Designing an antibody Fv against a cold-shock protein

An arginine, long and positively charged, sits in a loop just beyond a short helix of our target, a cold-shock protein. The binder we followed to this surface was an antibody Fv, with its VH and VL each numbered sequentially. All structures and binding outcomes here were computed, and none was measured.

The target: MATGTVKWFNATKGFGFIQPDAGGADVFVHISAVERAGLRSLADGQKVSYEVEQDRRTGKSSAGNLQAI

The starting Fv: VH: EVQLVQSGAEVKKPGSSVKVSCKASGYTSTYGLTHWVRQAPGQGLEWIGYINLLFGITKYAQKFQGRVTLTSDKSTSTAYMELSSLRSEDTAVYYCARGIRRRWGFGVWGQGTTVTVSS VL: DIQMTQSPSSLSASVGDRVTITCRASEHIENFVSWYQQKPGKVPKLLIYNADDLLEGVPSRFSGSGSGTDFTLTISSLQPEDVATYYCQHDKTPPYTFGQGTRLEIK

Here is the predicted structure of the unmutated complex.
Amino acid sequence: MATGTVKWFNATKGFGFIQPDAGGADVFVHISAVERAGLRSLADGQKVSYEVEQDRRTGKSSAGNLQAI
Amino acid sequence: EVQLVQSGAEVKKPGSSVKVSCKASGYTSTYGLTHWVRQAPGQGLEWIGYINLLFGITKYAQKFQGRVTLTSDKSTSTAYMELSSLRSEDTAVYYCARGIRRRWGFGVWGQGTTVTVSS
Amino acid sequence: DIQMTQSPSSLSASVGDRVTITCRASEHIENFVSWYQQKPGKVPKLLIYNADDLLEGVPSRFSGSGSGTDFTLTISSLQPEDVATYYCQHDKTPPYTFGQGTRLEIK
């Protein structure tokens, strides 16, 4: 479980990025993860918890198990 | 197929507390939110708050801030609502509710728990 | 907080009538509206989400429309079993407030 701050999120485009509290590269978040958390969107600066998941096809990392905190 | 089963009716004195449970059965997803809603006799539906069962993260309507505490036990798939400093106007049916996968709105409702606050 | 105002607060209609219930949000809420039916003594039942998406098993005489601030629930041909109180609700941002309800009766 990691924590971070939403850098920006665009519900129309369906994605955004989280700045990790621990530092390092920004973490991609897709709107599907936001919707699975029961939320319509994320606000810039919103605190979140998440798990880093890796897409086996593309190798890209994204936020899973997202929750607003 | 998913059911929310709530604890039984409560009769309470003013000033006391009540704790209502809501157990998910048949389907035990830890994703999404469990919502709490109440309905006083003859009145409309009033949203109280939600809890994320996995992380215990909560939001409350301002009216209930400071008096309501939502908690969860993910090992039993159970959410709890505790309301303190009870008053007669807290007499209501209390529901838990959640969404259906890939849909919005509250598609699954518990059967309701009647809480009666009287001297 | 976003307020949801329903009208009318009560309504009496005959079997076969077209019934329309409206809901107005105090600010723009996209299409993030759900409609519920609650029969006397029963728990609420979700009919429609996202303003116009009918839940499986809900009769096709029910429909929803609207976006932004103005939303409607329509029953194309009222049936005796539709006697209930109807609620709208938004889910844009917490608190997820309900409208005050519309009580529907058969004359």

The starting Fv could not be placed reliably on the target. Each mutant was made from the best design so far, the current lead, and compared with it.

1. With VH G32P, the modelled complex seemed more tightly bound. Where the glycine version had no settled position, this CDR-H1 proline rested against the target's A37 and G38, where the helix ends. Proline restricts the backbone and offers a compact nonpolar ring, so it may have both steadied the loop and matched these small residues. This mutant became the current lead.

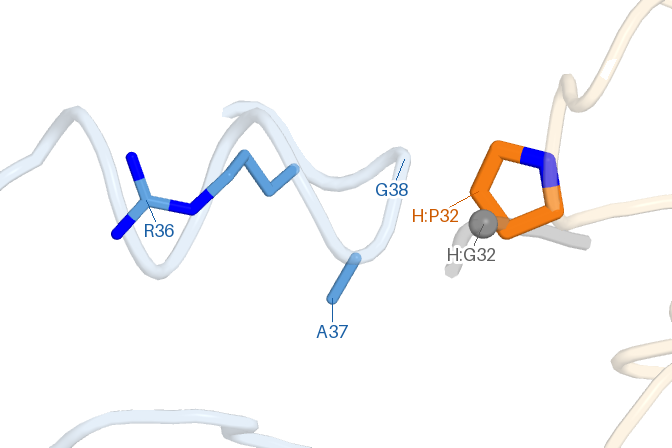
VH G32P beside the target's R36, A37 and G38, with the old side chain in gray, the new one in orange and target residues in blue. Throughout, dashed lines are the polar contacts of just the one model drawn; a bond that most other predictions lack is treated as absent in the text.

2. Given VH N52G, the Fv was predicted to bind much less strongly. The asparagine, in CDR-H2, had hydrogen-bonded to the target's Q67, and without it the model found no dependable arrangement. Two amides make natural partners, and glycine presumably left that pairing unanswered. We kept N52.

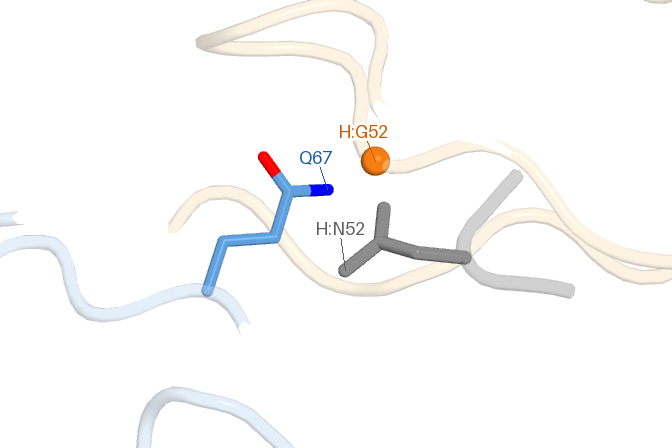
VH N52G with the target's Q67.

3. Under VH K59R, predicted binding was roughly preserved. The CDR-H2 lysine had only grazed the target's Q46 and I69, whereas arginine made a hydrogen bond to Q46. An exposed hydrogen bond often just replaces one to water, which might explain why it bought so little. The current lead kept its lysine.

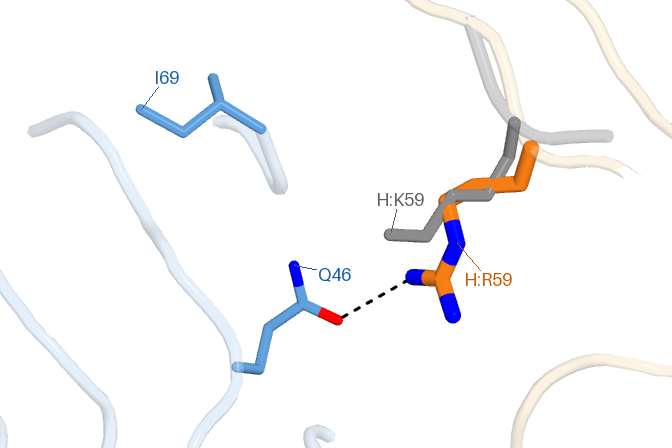
VH K59R with the target's Q46 and I69.

4. The model suggested that VL N50T greatly loosened binding. This CDR-L2 asparagine had formed a hydrogen bond with the target's loop arginine, R40, and the mutant could not be placed with any certainty. Threonine is polar too, but its hydroxyl lies closer to the backbone and perhaps could not reach the arginine. N50 stayed.

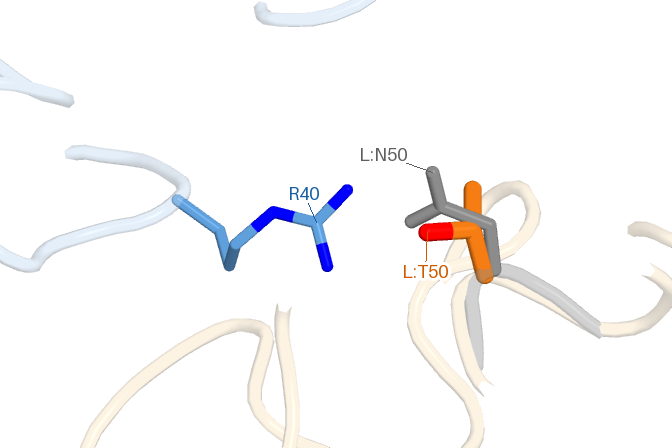
VL N50T, laid onto the earlier design's pose, with the target's R40.

5. With VH P32L, the computed association seemed to deteriorate sharply. The proline had nestled against the target's A37 and G38, but leucine, like the original glycine, left the docking uncertain. Being nonpolar was evidently not enough, and the ring's compactness or its hold on the backbone probably mattered. We retained the proline.

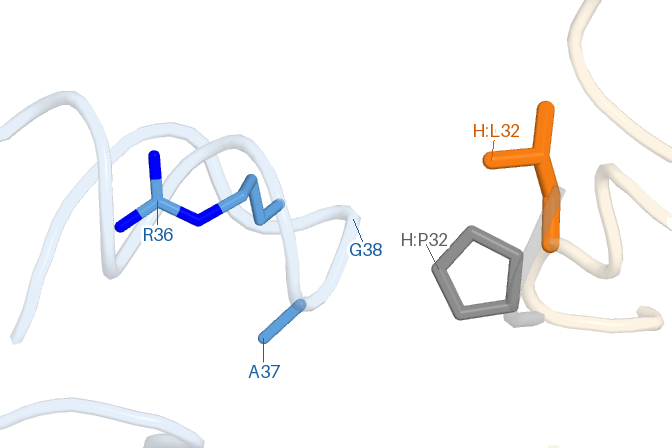
VH P32L, laid onto the earlier design's pose, with the target's R36, A37 and G38.

6. Against the current lead, the VH N52H mutant lost heavily on predicted affinity. The hydrogen bond to the target's Q67 gave way to an unresolved complex. Histidine can also hydrogen-bond, but its ring is bulkier and presents its polar atoms differently. Together with the glycine result, this suggested a need for asparagine's particular size and geometry, and N52 remained.

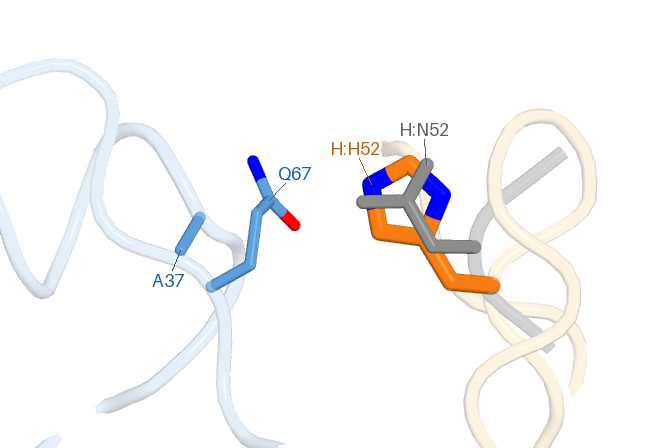
VH N52H with the target's A37 and Q67.

7. With VL F32L, the modelled complex seemed far more loosely bound. The CDR-L1 phenylalanine had lain against the target's A11 and R40, while the leucine mutant had no clear binding mode. An aromatic face can lie along an arginine and interact with its charge, something leucine probably could not imitate. We kept F32.

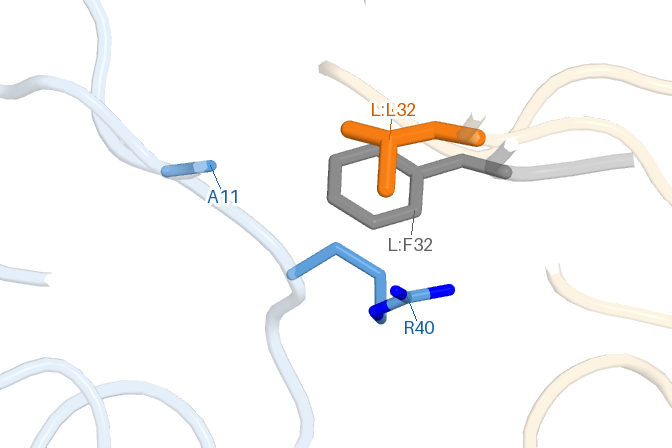
VL F32L with the target's A11 and R40.

8. Carrying VH L33V, the Fv was expected to bind much less strongly. This CDR-H1 leucine had covered the target's G38, and with valine the placement became unreliable. Glycine has no side chain to meet a partner halfway, so the shorter valine may simply have fallen short. L33 stayed.

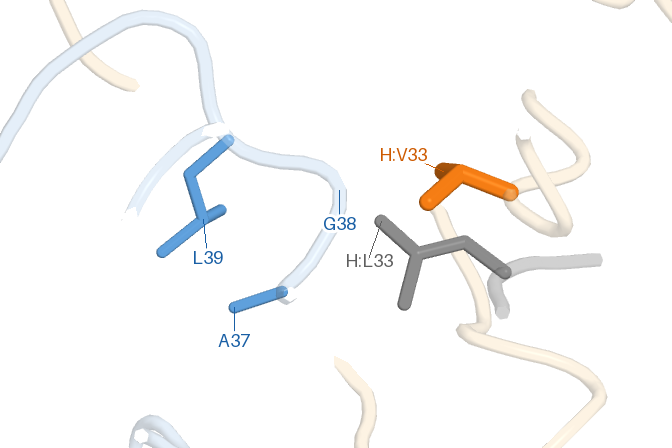
VH L33V with the target's A37, G38 and L39.

9. Under VH W104H, predicted binding was severely impaired. The CDR-H3 tryptophan had spread across the target's E35, G38, L39 and R40, whereas histidine yielded no trustworthy complex. Its smaller, more polar ring likely could not cover that stretch from helix to loop. We retained W104.

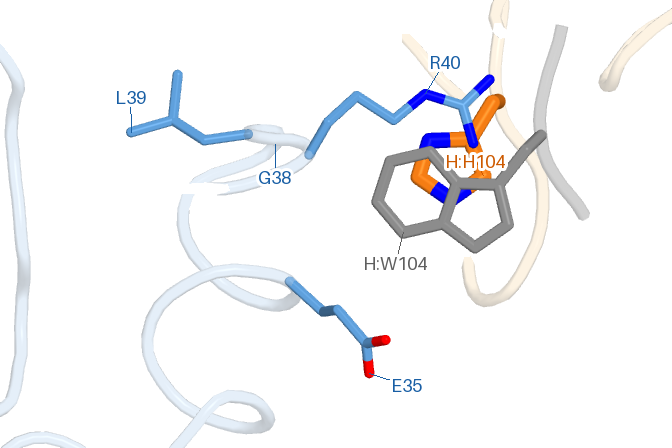
VH W104H with the target's E35, G38, L39 and R40.

10. The model indicated that VL F32D loosened binding substantially. Phenylalanine's contacts with the target's A11 and R40 again gave way to an uncertain placement. Aspartate might in principle pair with arginine, but it offers little surface to pack with. Since neither a negative charge nor leucine had served, the flat ring seemed to be what counted, and F32 remained.

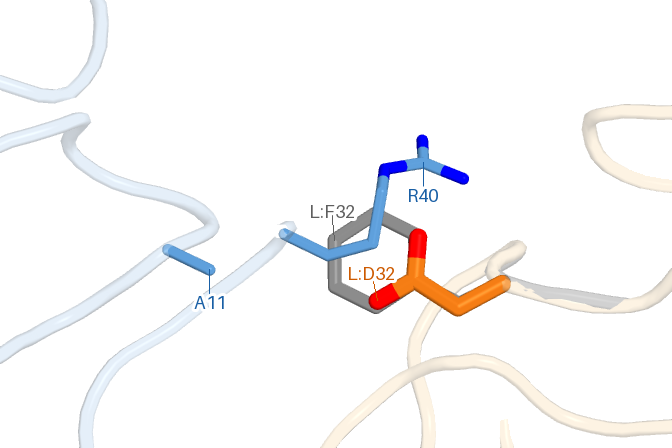
VL F32D, laid onto the earlier design's pose, with the target's A11 and R40.

11. With VH Y50K, the predicted association deteriorated markedly. The CDR-H2 tyrosine had leaned on the target's L39, and the lysine mutant did not settle into a convincing position. A flexible, charged chain was probably a poor substitute for a broad ring beside this nonpolar residue. We kept Y50.

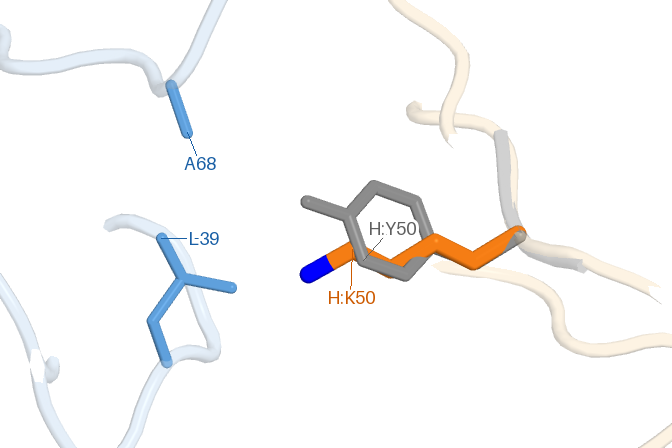
VH Y50K, laid onto the earlier design's pose, with the target's L39 and A68.

12. Against the current lead, the VH L54K mutant won on predicted affinity. Neither leucine nor lysine at this CDR-H2 position touched the target consistently, so the contacts did not explain the gain. Lysine may be more comfortable facing solvent, but that is conjecture. This mutant, carrying VH G32P+L54K, became the current lead.

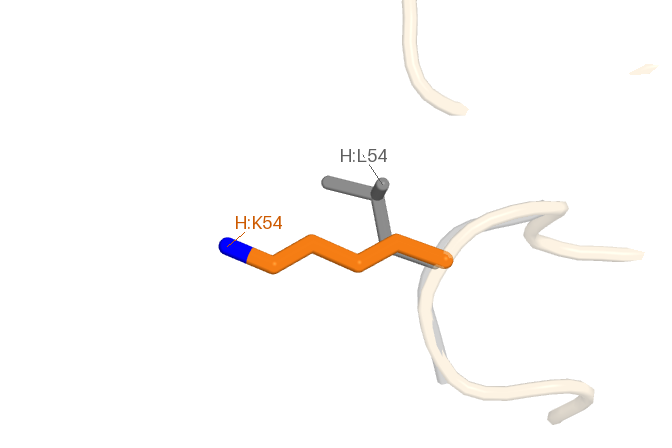
VH L54K, with no target residue close enough to be drawn.

13. With VL T93L, the modelled complex seemed far more tightly bound. The CDR-L3 threonine had met only the target's S41, whereas leucine extended along S41, L42 and A43. The longer nonpolar side chain plausibly buried more of this loop, including its hydrophobic residues. The mutation joined the two in VH to form the current lead.

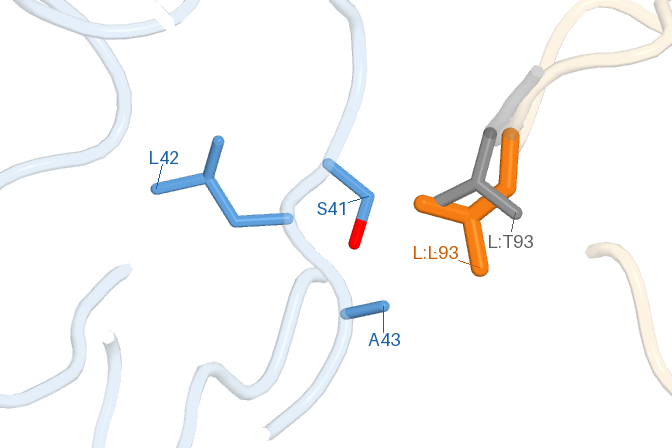
VL T93L with the target's S41, L42 and A43.

14. With VL L93V, the Fv was predicted to bind less strongly. Valine still touched the target's S41 and L42 but lost A43. It is nonpolar like leucine yet short and branched like threonine, so the series suggested that reach mattered here. We kept L93.

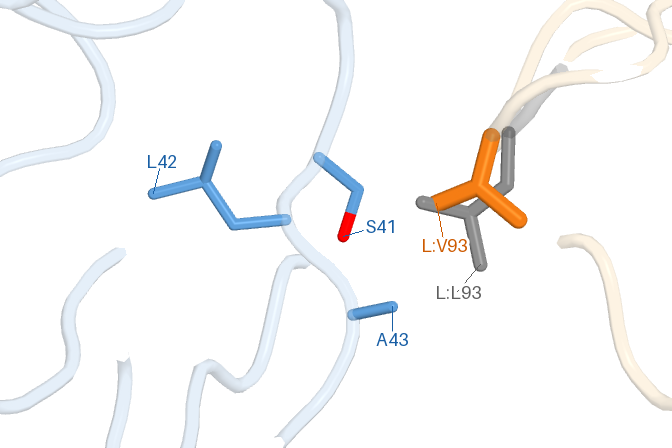
VL L93V with the target's S41, L42 and A43.

15. Under VH Y50M, predicted binding was badly impaired. Tyrosine had rested on the target's L39, while methionine merely brushed G38. Methionine is uncharged, so the earlier lysine result was unlikely to be about charge alone, and both flexible chains probably lacked the ring's shape. Y50 stayed.

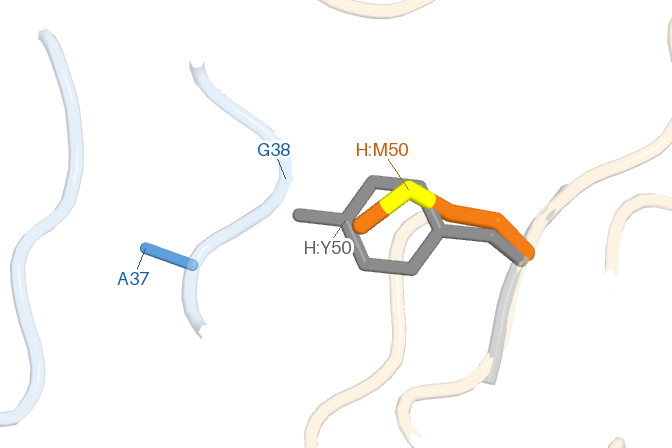
VH Y50M, with the old binder laid onto the new pose, beside the target's A37 and G38.

The best design overall was mutant 13, combining VH G32P+L54K with VL T93L. It was predicted to bind far better than the starting Fv, and its interface was modelled with confidence.

Its sequence: VH: EVQLVQSGAEVKKPGSSVKVSCKASGYTSTYPLTHWVRQAPGQGLEWIGYINLKFGITKYAQKFQGRVTLTSDKSTSTAYMELSSLRSEDTAVYYCARGIRRRWGFGVWGQGTTVTVSS VL: DIQMTQSPSSLSASVGDRVTITCRASEHIENFVSWYQQKPGKVPKLLIYNADDLLEGVPSRFSGSGSGTDFTLTISSLQPEDVATYYCQHDKLPPYTFGQGTRLEIK

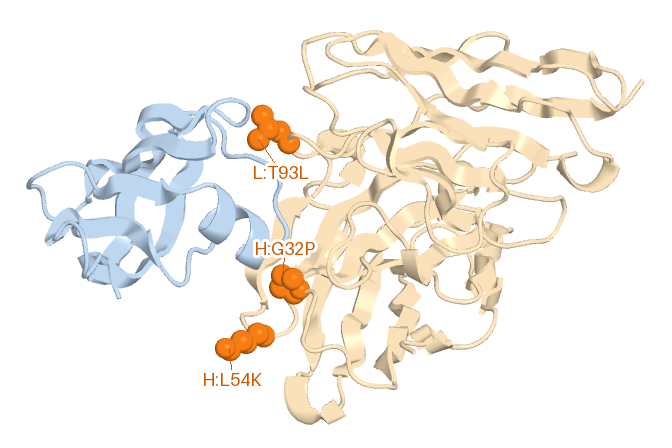
The whole final complex, with the target in pale blue, the binder in pale orange and side chains that differ from the start as orange spheres.

So what did this target want? The predictions favored surrounding its R40 with complementary chemistry: an aromatic ring at VL F32, a hydrogen-bonding amide at VL N50 and the broad indole of VH W104. VL D91 added a salt bridge, though it was never varied.

Along the target's A37 to L39, they favored a compact, rigid proline at VH 32, a leucine at VH 33 and a tyrosine at VH 50. The target's S41 to A43 suited a nonpolar side chain with leucine's reach at VL 93, and its Q67 suited the amide of VH N52. VH F55 on Q67, VH I57 on Q67 and I69, and VL E30 hydrogen-bonded to T12 completed the modelled interface, all untested by mutation. Lysine was preferred to leucine at VH 54 without any steady contact, while arginine at VH 59 offered no clear advantage.

The predictions argued against shrinking or removing the aromatic rings, shortening the contacting leucines, or replacing the proline or either asparagine. On this surface, a side chain of similar chemistry but different shape was seldom an adequate substitute.